A binder for this site on the DUF2867 domain-containing protein from the Terrabacteria group had to cover a largely nonpolar, helical surface while accommodating the arginines, glutamine and exposed backbone groups along its edges. All structures and effects on binding described here were computed, and none was measured.

Target sequence: MSSSRLIRVHRIAADQEIRTTDNPSDYSDAFEVQTSSMDTRTAEQWSRALFEHAPRLVRWFLLLGWRWVLGLRLGPRPSSDHVFGWRIASREPDAIRLELHSTFMTAQLILRVASSTVVLTTNVFYTQRLARPLWAAVGMIHRQMIPYLLRRAASFPRLTIS

Starting minibinder, 91 residues: SVEESERNARILERALLWVEGFLFGKYAIEGPPGDEEADAAVVAEFESVVSDFRAAVREIGDPLLLRLFEEAAEKVLPLVREGLRKIDEAN

Predicted complex (target, then binder):
Amino acid sequence: MSSSRLIRVHRIAADQEIRTTDNPSDYSDAFEVQTSSMDTRTAEQWSRALFEHAPRLVRWFLLLGWRWVLGLRLGPRPSSDHVFGWRIASREPDAIRLELHSTFMTAQLILRVASSTVVLTTNVFYTQRLARPLWAAVGMIHRQMIPYLLRRAASFPRLTIS
Amino acid sequence: SVEESERNARILERALLWVEGFLFGKYAIEGPPGDEEADAAVVAEFESVVSDFRAAVREIGDPLLLRLFEEAAEKVLPLVREGLRKIDEAN
Repeated sequence: MSSSRLIRVHRIAADQEIRTTDNPSDYSDAFEVQTSSMDTRTAEQWSRALFEHAPRLVRWFLLLGWRWVLGLRLGPRPSSDHVFGWRIASREPDAIRLELHSTFMTAQLILRVASSTVVLTTNVFYTQRLARPLWAAVGMIHRQMIPYLLRRAASFPRLTIS
Repeated sequence: SVEESERNARILERALLWVEGFLFGKYAIEGPPGDEEADAAVVAEFESVVSDFRAAVREIGDPLLLRLFEEAAEKVLPLVREGLRKIDEAN
């Protein structure tokens, strides 16, 4: 895919303006991908392209990590109230917030769509002491998987017509 | 308690196995040349993750949990090497 070689994903400072609790997150990151101005997908369409349209083996791998490793409670797939099992906590045309919970942590994904960029922010809130070492291992995978998924979704805008 | 530490160690072992699976998938998908240097880089990446993991486990301050984690890490490392050898043979 020659067009995918031109798509760059950058780690950027996490945006703290979407804090919905009294406590700051225990872990935050954000990744930005440049998009074509012709990419008119909503935040929800983008988030579904990110996860639901990923290759089958990647989808299985993500579900295994979320459910069996992190203990996150996945919702139904498919569902209008969930994106690939993540509960839609809020939804606007240019921003969507996804949440999952376990006994160890709460994970929050915030995807924002602008005219030429998409930014995915991840916030993790630890609820038990085991969460920190658990995320230390999983975070390495997360920081590599998210850029891959973003680049892939940006490369195939015609798969989802807005 | 001992039971809690053992339960937590099993959870951490699952995380180590998931990291192992990720490294295999990445190695297989990105098409490494199958040379010794590429294999060593994967092993080094796994060991770096284990080091970060260990530091976080140590902060919990549960010596039994730390010992059980170290035992789990020692079990998983040979699986990383064996998996790389099998992938190289298939290519």

The binder met the target with two helices. Helix 1 ran from N8, beside target L130, through W18 and F22, both against target F61 and I141, to K26, beside target Q144. Helix 2 ran back from E45 to I60, passing target A137 and P133 on its way to target R129. Each design made one replacement in the working design, meaning the best sequence up to that point.

With W18Y, in helix 1, computed binding went up. The tryptophan had formed a hydrogen bond to the backbone of target F61 and lain against target F61, L64, G65, V69, V138 and I141. Tyrosine kept the hydrogen bond and all of these neighbours except V138. The smaller ring may have fitted more comfortably, although the contacts alone did not explain the gain. This variant became the working design.

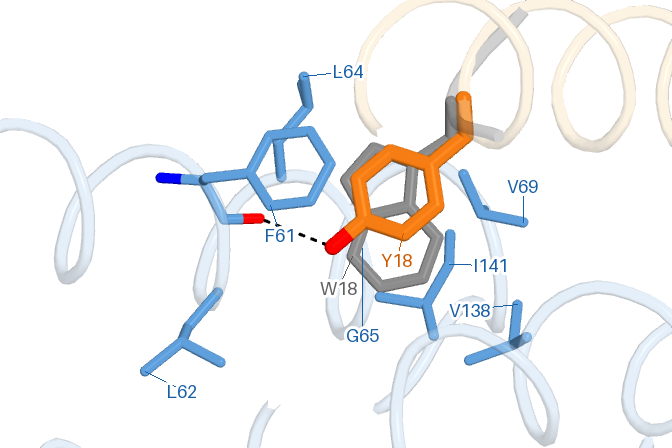
W18Y, with the old side chain in gray, the new one in orange, and target F61, L62, L64, G65, V69, V138 and I141 in blue. These views use one predicted model apiece and draw its polar contacts as dashes; the discussion ignores those that don't recur across predictions.

The helix 2 replacement I60K made the modelled interaction much weaker. Isoleucine had rested against target R129, L130 and P133. Lysine still reached R129 and L130 but not P133, and binder V57 lost touch with that proline too. A positive charge was probably ill suited to a nonpolar patch bordered by arginine, and I60 was retained.

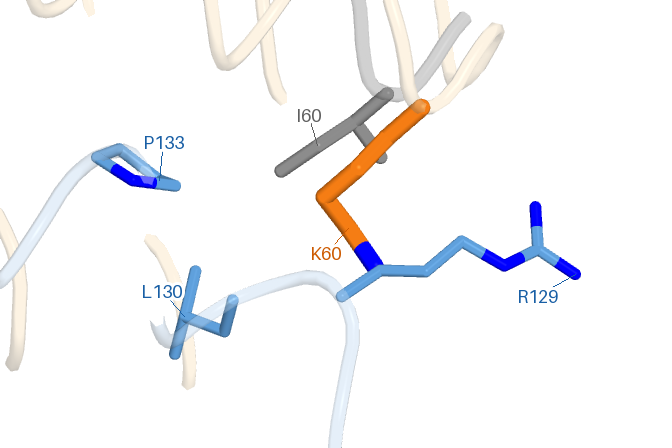
I60K beside target R129, L130 and P133.

F22N, in helix 1, sent computed binding sharply down. The phenylalanine ring had spanned target F61, M140, I141, Q144 and M145, whereas asparagine reached only F61 and I141. The hydrogen bond from binder K26 to target Q144 also disappeared. The short, polar amide presumably left much of this hydrophobic surface uncovered. The working design kept F22.

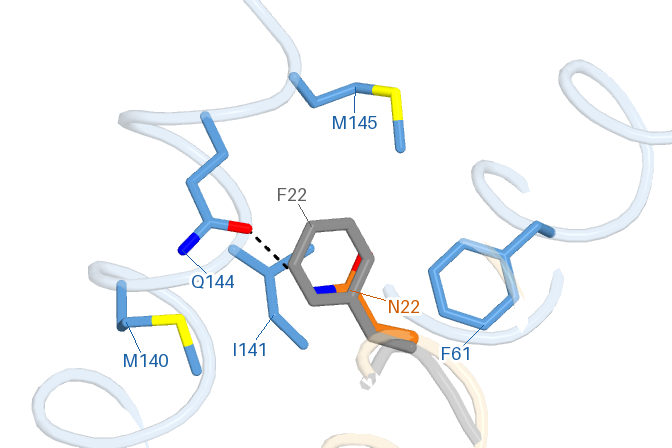
F22N with target F61, M140, I141, Q144 and M145.

In the V57Y design, the modelled interaction became far weaker. Valine in helix 2 had touched target P133, but tyrosine found no lasting partner. Binder I60 also parted from target L130 and P133, and binder E45 lost its hydrogen bond to target Q144. Losses so far apart suggested that the bulky ring disturbed the seating of the helix. The replacement was dropped.

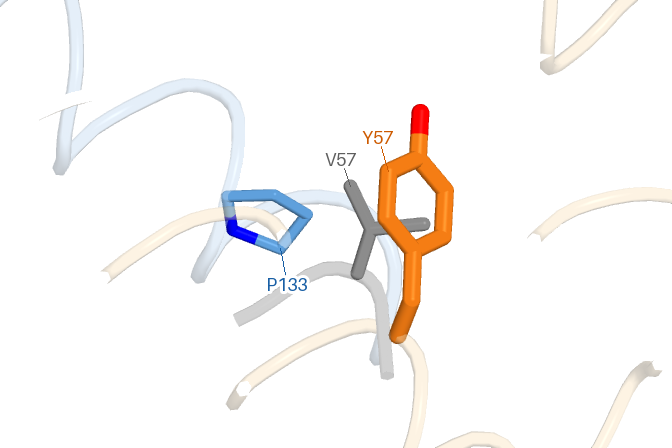
V57Y shown with target P133.

N8E, near the start of helix 1, strengthened the modelled interaction. Glutamate preserved the contact that asparagine had made with target L130 and added a salt bridge to target R129. The new charge pair apparently outweighed the loss of contact between binder I60 and target L130. The working design now carried N8E+W18Y.

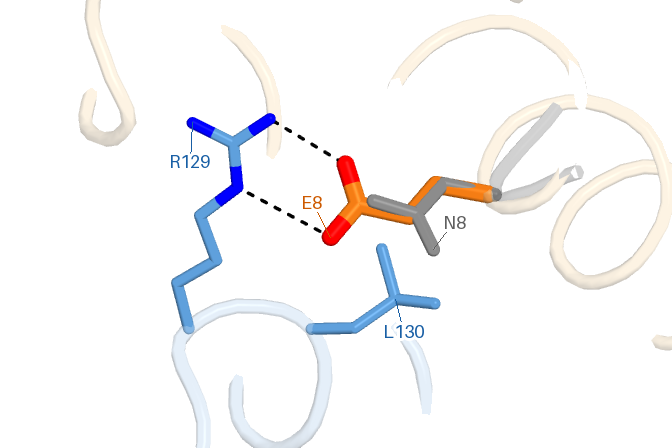
N8E beside target R129 and L130.

Computed binding fell steeply with V57F. Phenylalanine touched target P133 just as valine had, so the contacts did not account for the fall. Taken with the tyrosine result, it suggested that this position had too little room for an aromatic ring, with or without a hydroxyl. Valine stayed.

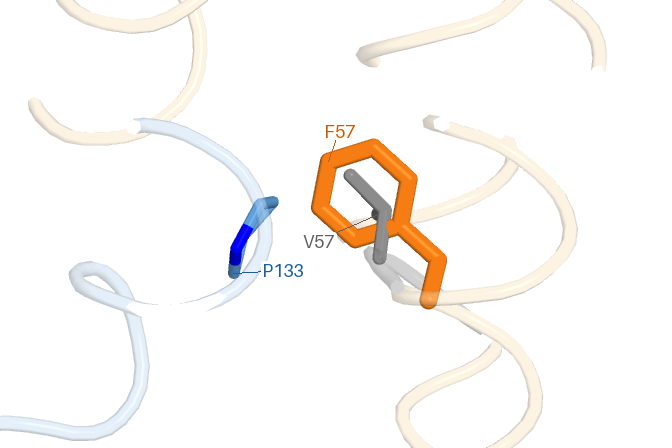
V57F shown with target P133.

K26R, in helix 1, left computed binding about where it was. Lysine and arginine each formed a hydrogen bond to target Q144, consistent with either long, positively charged donor serving this edge of the site. The working design retained lysine.

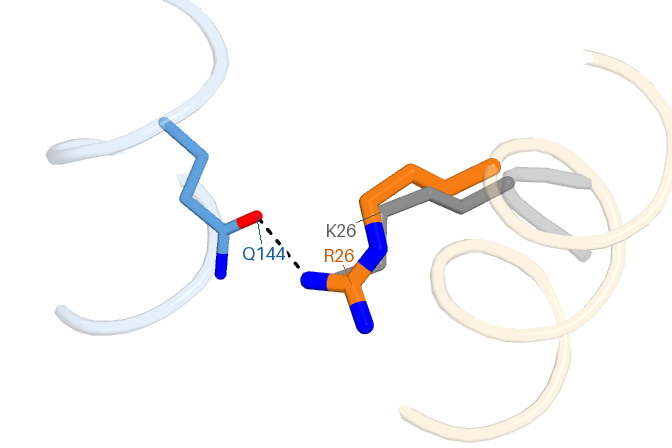
K26R beside target Q144.

The modelled interaction weakened greatly with Y18R. Tyrosine had combined a hydrogen bond to the target F61 backbone with nonpolar contacts to target F61, L64, G65, V69 and I141. The arginine design could not be placed reliably on the target, so its contacts were unknown. One plausible cause was the cost of putting a flexible, charged chain where an aromatic ring had sat among hydrophobic groups. Y18 was kept.

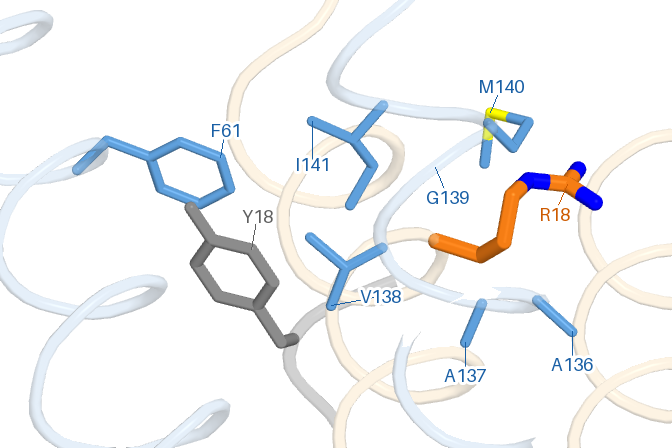
Y18R laid onto the earlier design's pose, with target F61 and the stretch from A136 to I141.

E59R reversed a charge on helix 2 with little effect on computed binding. Glutamate had formed a salt bridge with target R132, while the new arginine lay against that residue, bringing like charges together. This tolerance suggested that the salt bridge contributed little, perhaps because water screened the charges. The replacement was not carried forward.

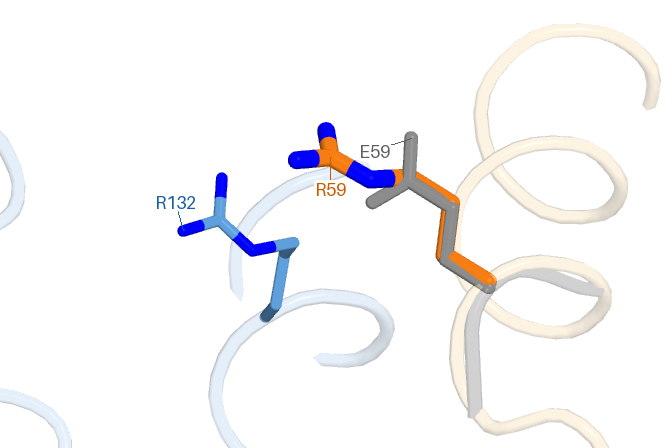
E59R beside target R132.

With S51A, also in helix 2, the modelled interaction was essentially unchanged. Neither serine nor alanine made persistent contact with the target, so removing the hydroxyl probably altered little at the interface. Serine remained.

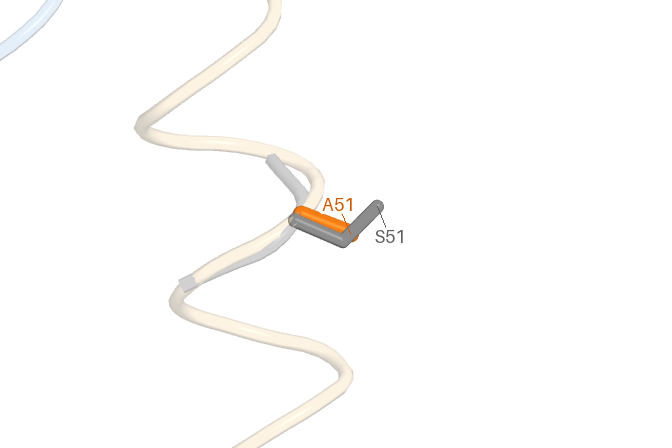
S51A on the binder, with no target residue near enough to be drawn.

F53M raised computed binding. Phenylalanine at this helix 2 position had lain against target P133 and A137, whereas methionine touched only A137. No added contact explained the gain, but a slimmer, flexible side chain may have settled more easily against these small target residues while staying nonpolar. The working design became N8E+W18Y+F53M.

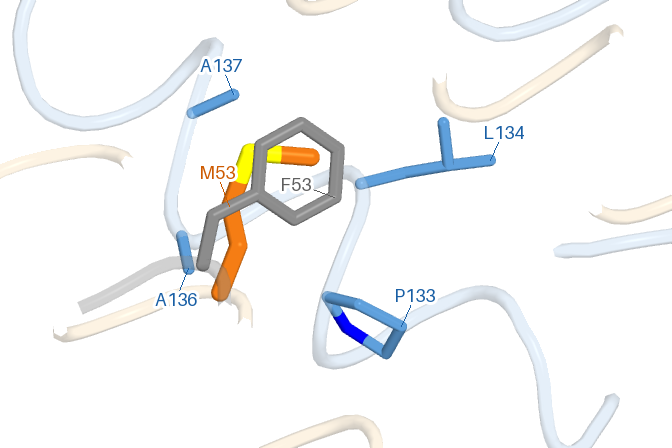
F53M with target P133, L134, A136 and A137.

A56M, one turn farther along, made no appreciable difference to the modelled interaction. Methionine kept the contacts of alanine with target R132 and P133 and extended to target A136, but binder I60 lost its contact with P133. The gain and loss may have cancelled, and alanine was retained.

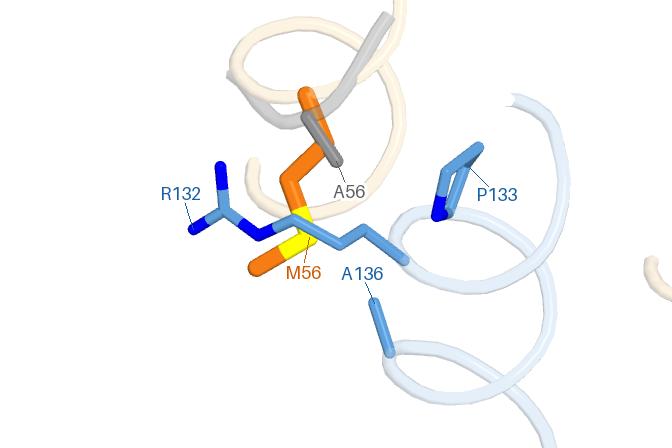
A56M with target R132, P133 and A136.

Computed binding held roughly steady with E59N. Asparagine gave up the salt bridge to target R132 without finding another stable contact, and binder I60 again parted from target P133. As with arginine at this position, the result implied that the charge pair was dispensable. The working design kept E59.

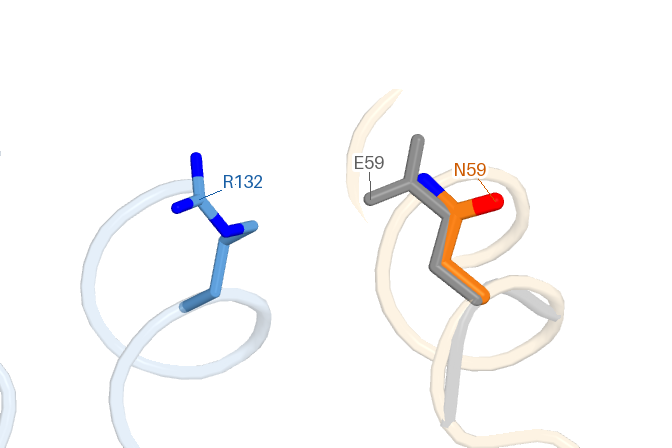
E59N shown with target R132.

F22Y left the modelled interaction about as strong as before. Tyrosine covered the same target residues as phenylalanine (F61, M140, I141, Q144 and M145) and added a hydrogen bond to Q144. Nearby, binder Y18 gained contact with target V138, while binder V19 lost contact with target M140. Set beside the asparagine design, this suggested that coverage by the ring mattered more than an extra polar bond. Phenylalanine stayed in place.

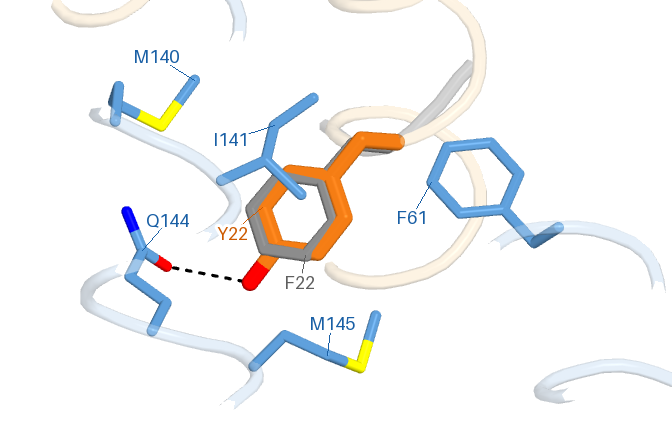
F22Y with target F61, M140, I141, Q144 and M145.

After L23V, in helix 1, computed binding was much the same. Leucine had only grazed target M140, and the shorter valine made no sustained contact. Binder V19 also lost touch with M140, so both contacts appeared to be minor. The replacement was not adopted.

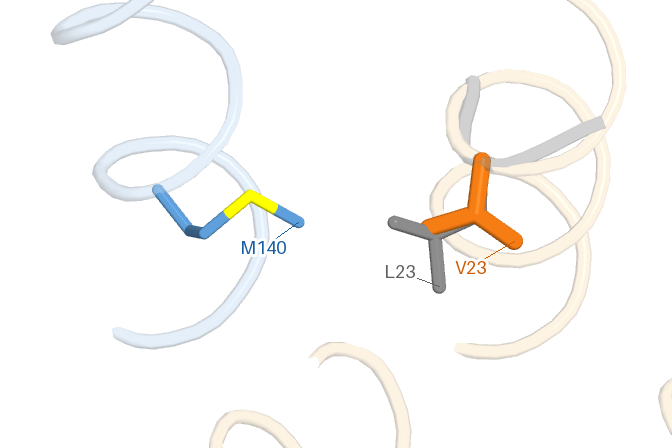
L23V shown with target M140.

The best design overall was N8E+W18Y+F53M. Its modelled interaction was far stronger than that of the starting sequence, and its interface was predicted with confidence.

Final sequence: SVEESEREARILERALLYVEGFLFGKYAIEGPPGDEEADAAVVAEFESVVSDMRAAVREIGDPLLLRLFEEAAEKVLPLVREGLRKIDEAN

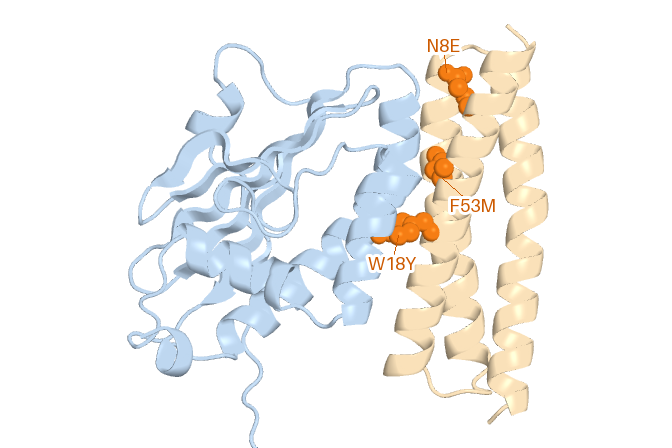
The whole final complex, with the target in pale blue, the binder in pale orange, and the side chains of N8E+W18Y+F53M as orange spheres.

Taken together, the predictions favored aromatic rings at binder positions 18 and 22, covering the nonpolar surface around target F61 and I141. At 18, tyrosine ranked above tryptophan and, in the final design, formed hydrogen bonds to the backbone of target F61 and G65. At 22, phenylalanine and tyrosine served about equally. Along helix 2, facing target P133 and A137, the preference was for nonpolar side chains without rings: methionine at 53, valine at 57 and isoleucine at 60, with alanine or methionine tolerated at 56.

At the polar edges, the predictions favored glutamate at binder position 8, paired with target R129, which also formed a salt bridge with binder D62 in the final design. Target Q144 was met by binder E45 and by either lysine or arginine at 26. Binder positions 23, 51 and 59 were insensitive to the replacements tried. The choices to avoid, each predicted to weaken binding greatly, were arginine at 18, lysine at 60, a short polar side chain at 22 and an aromatic ring at 57.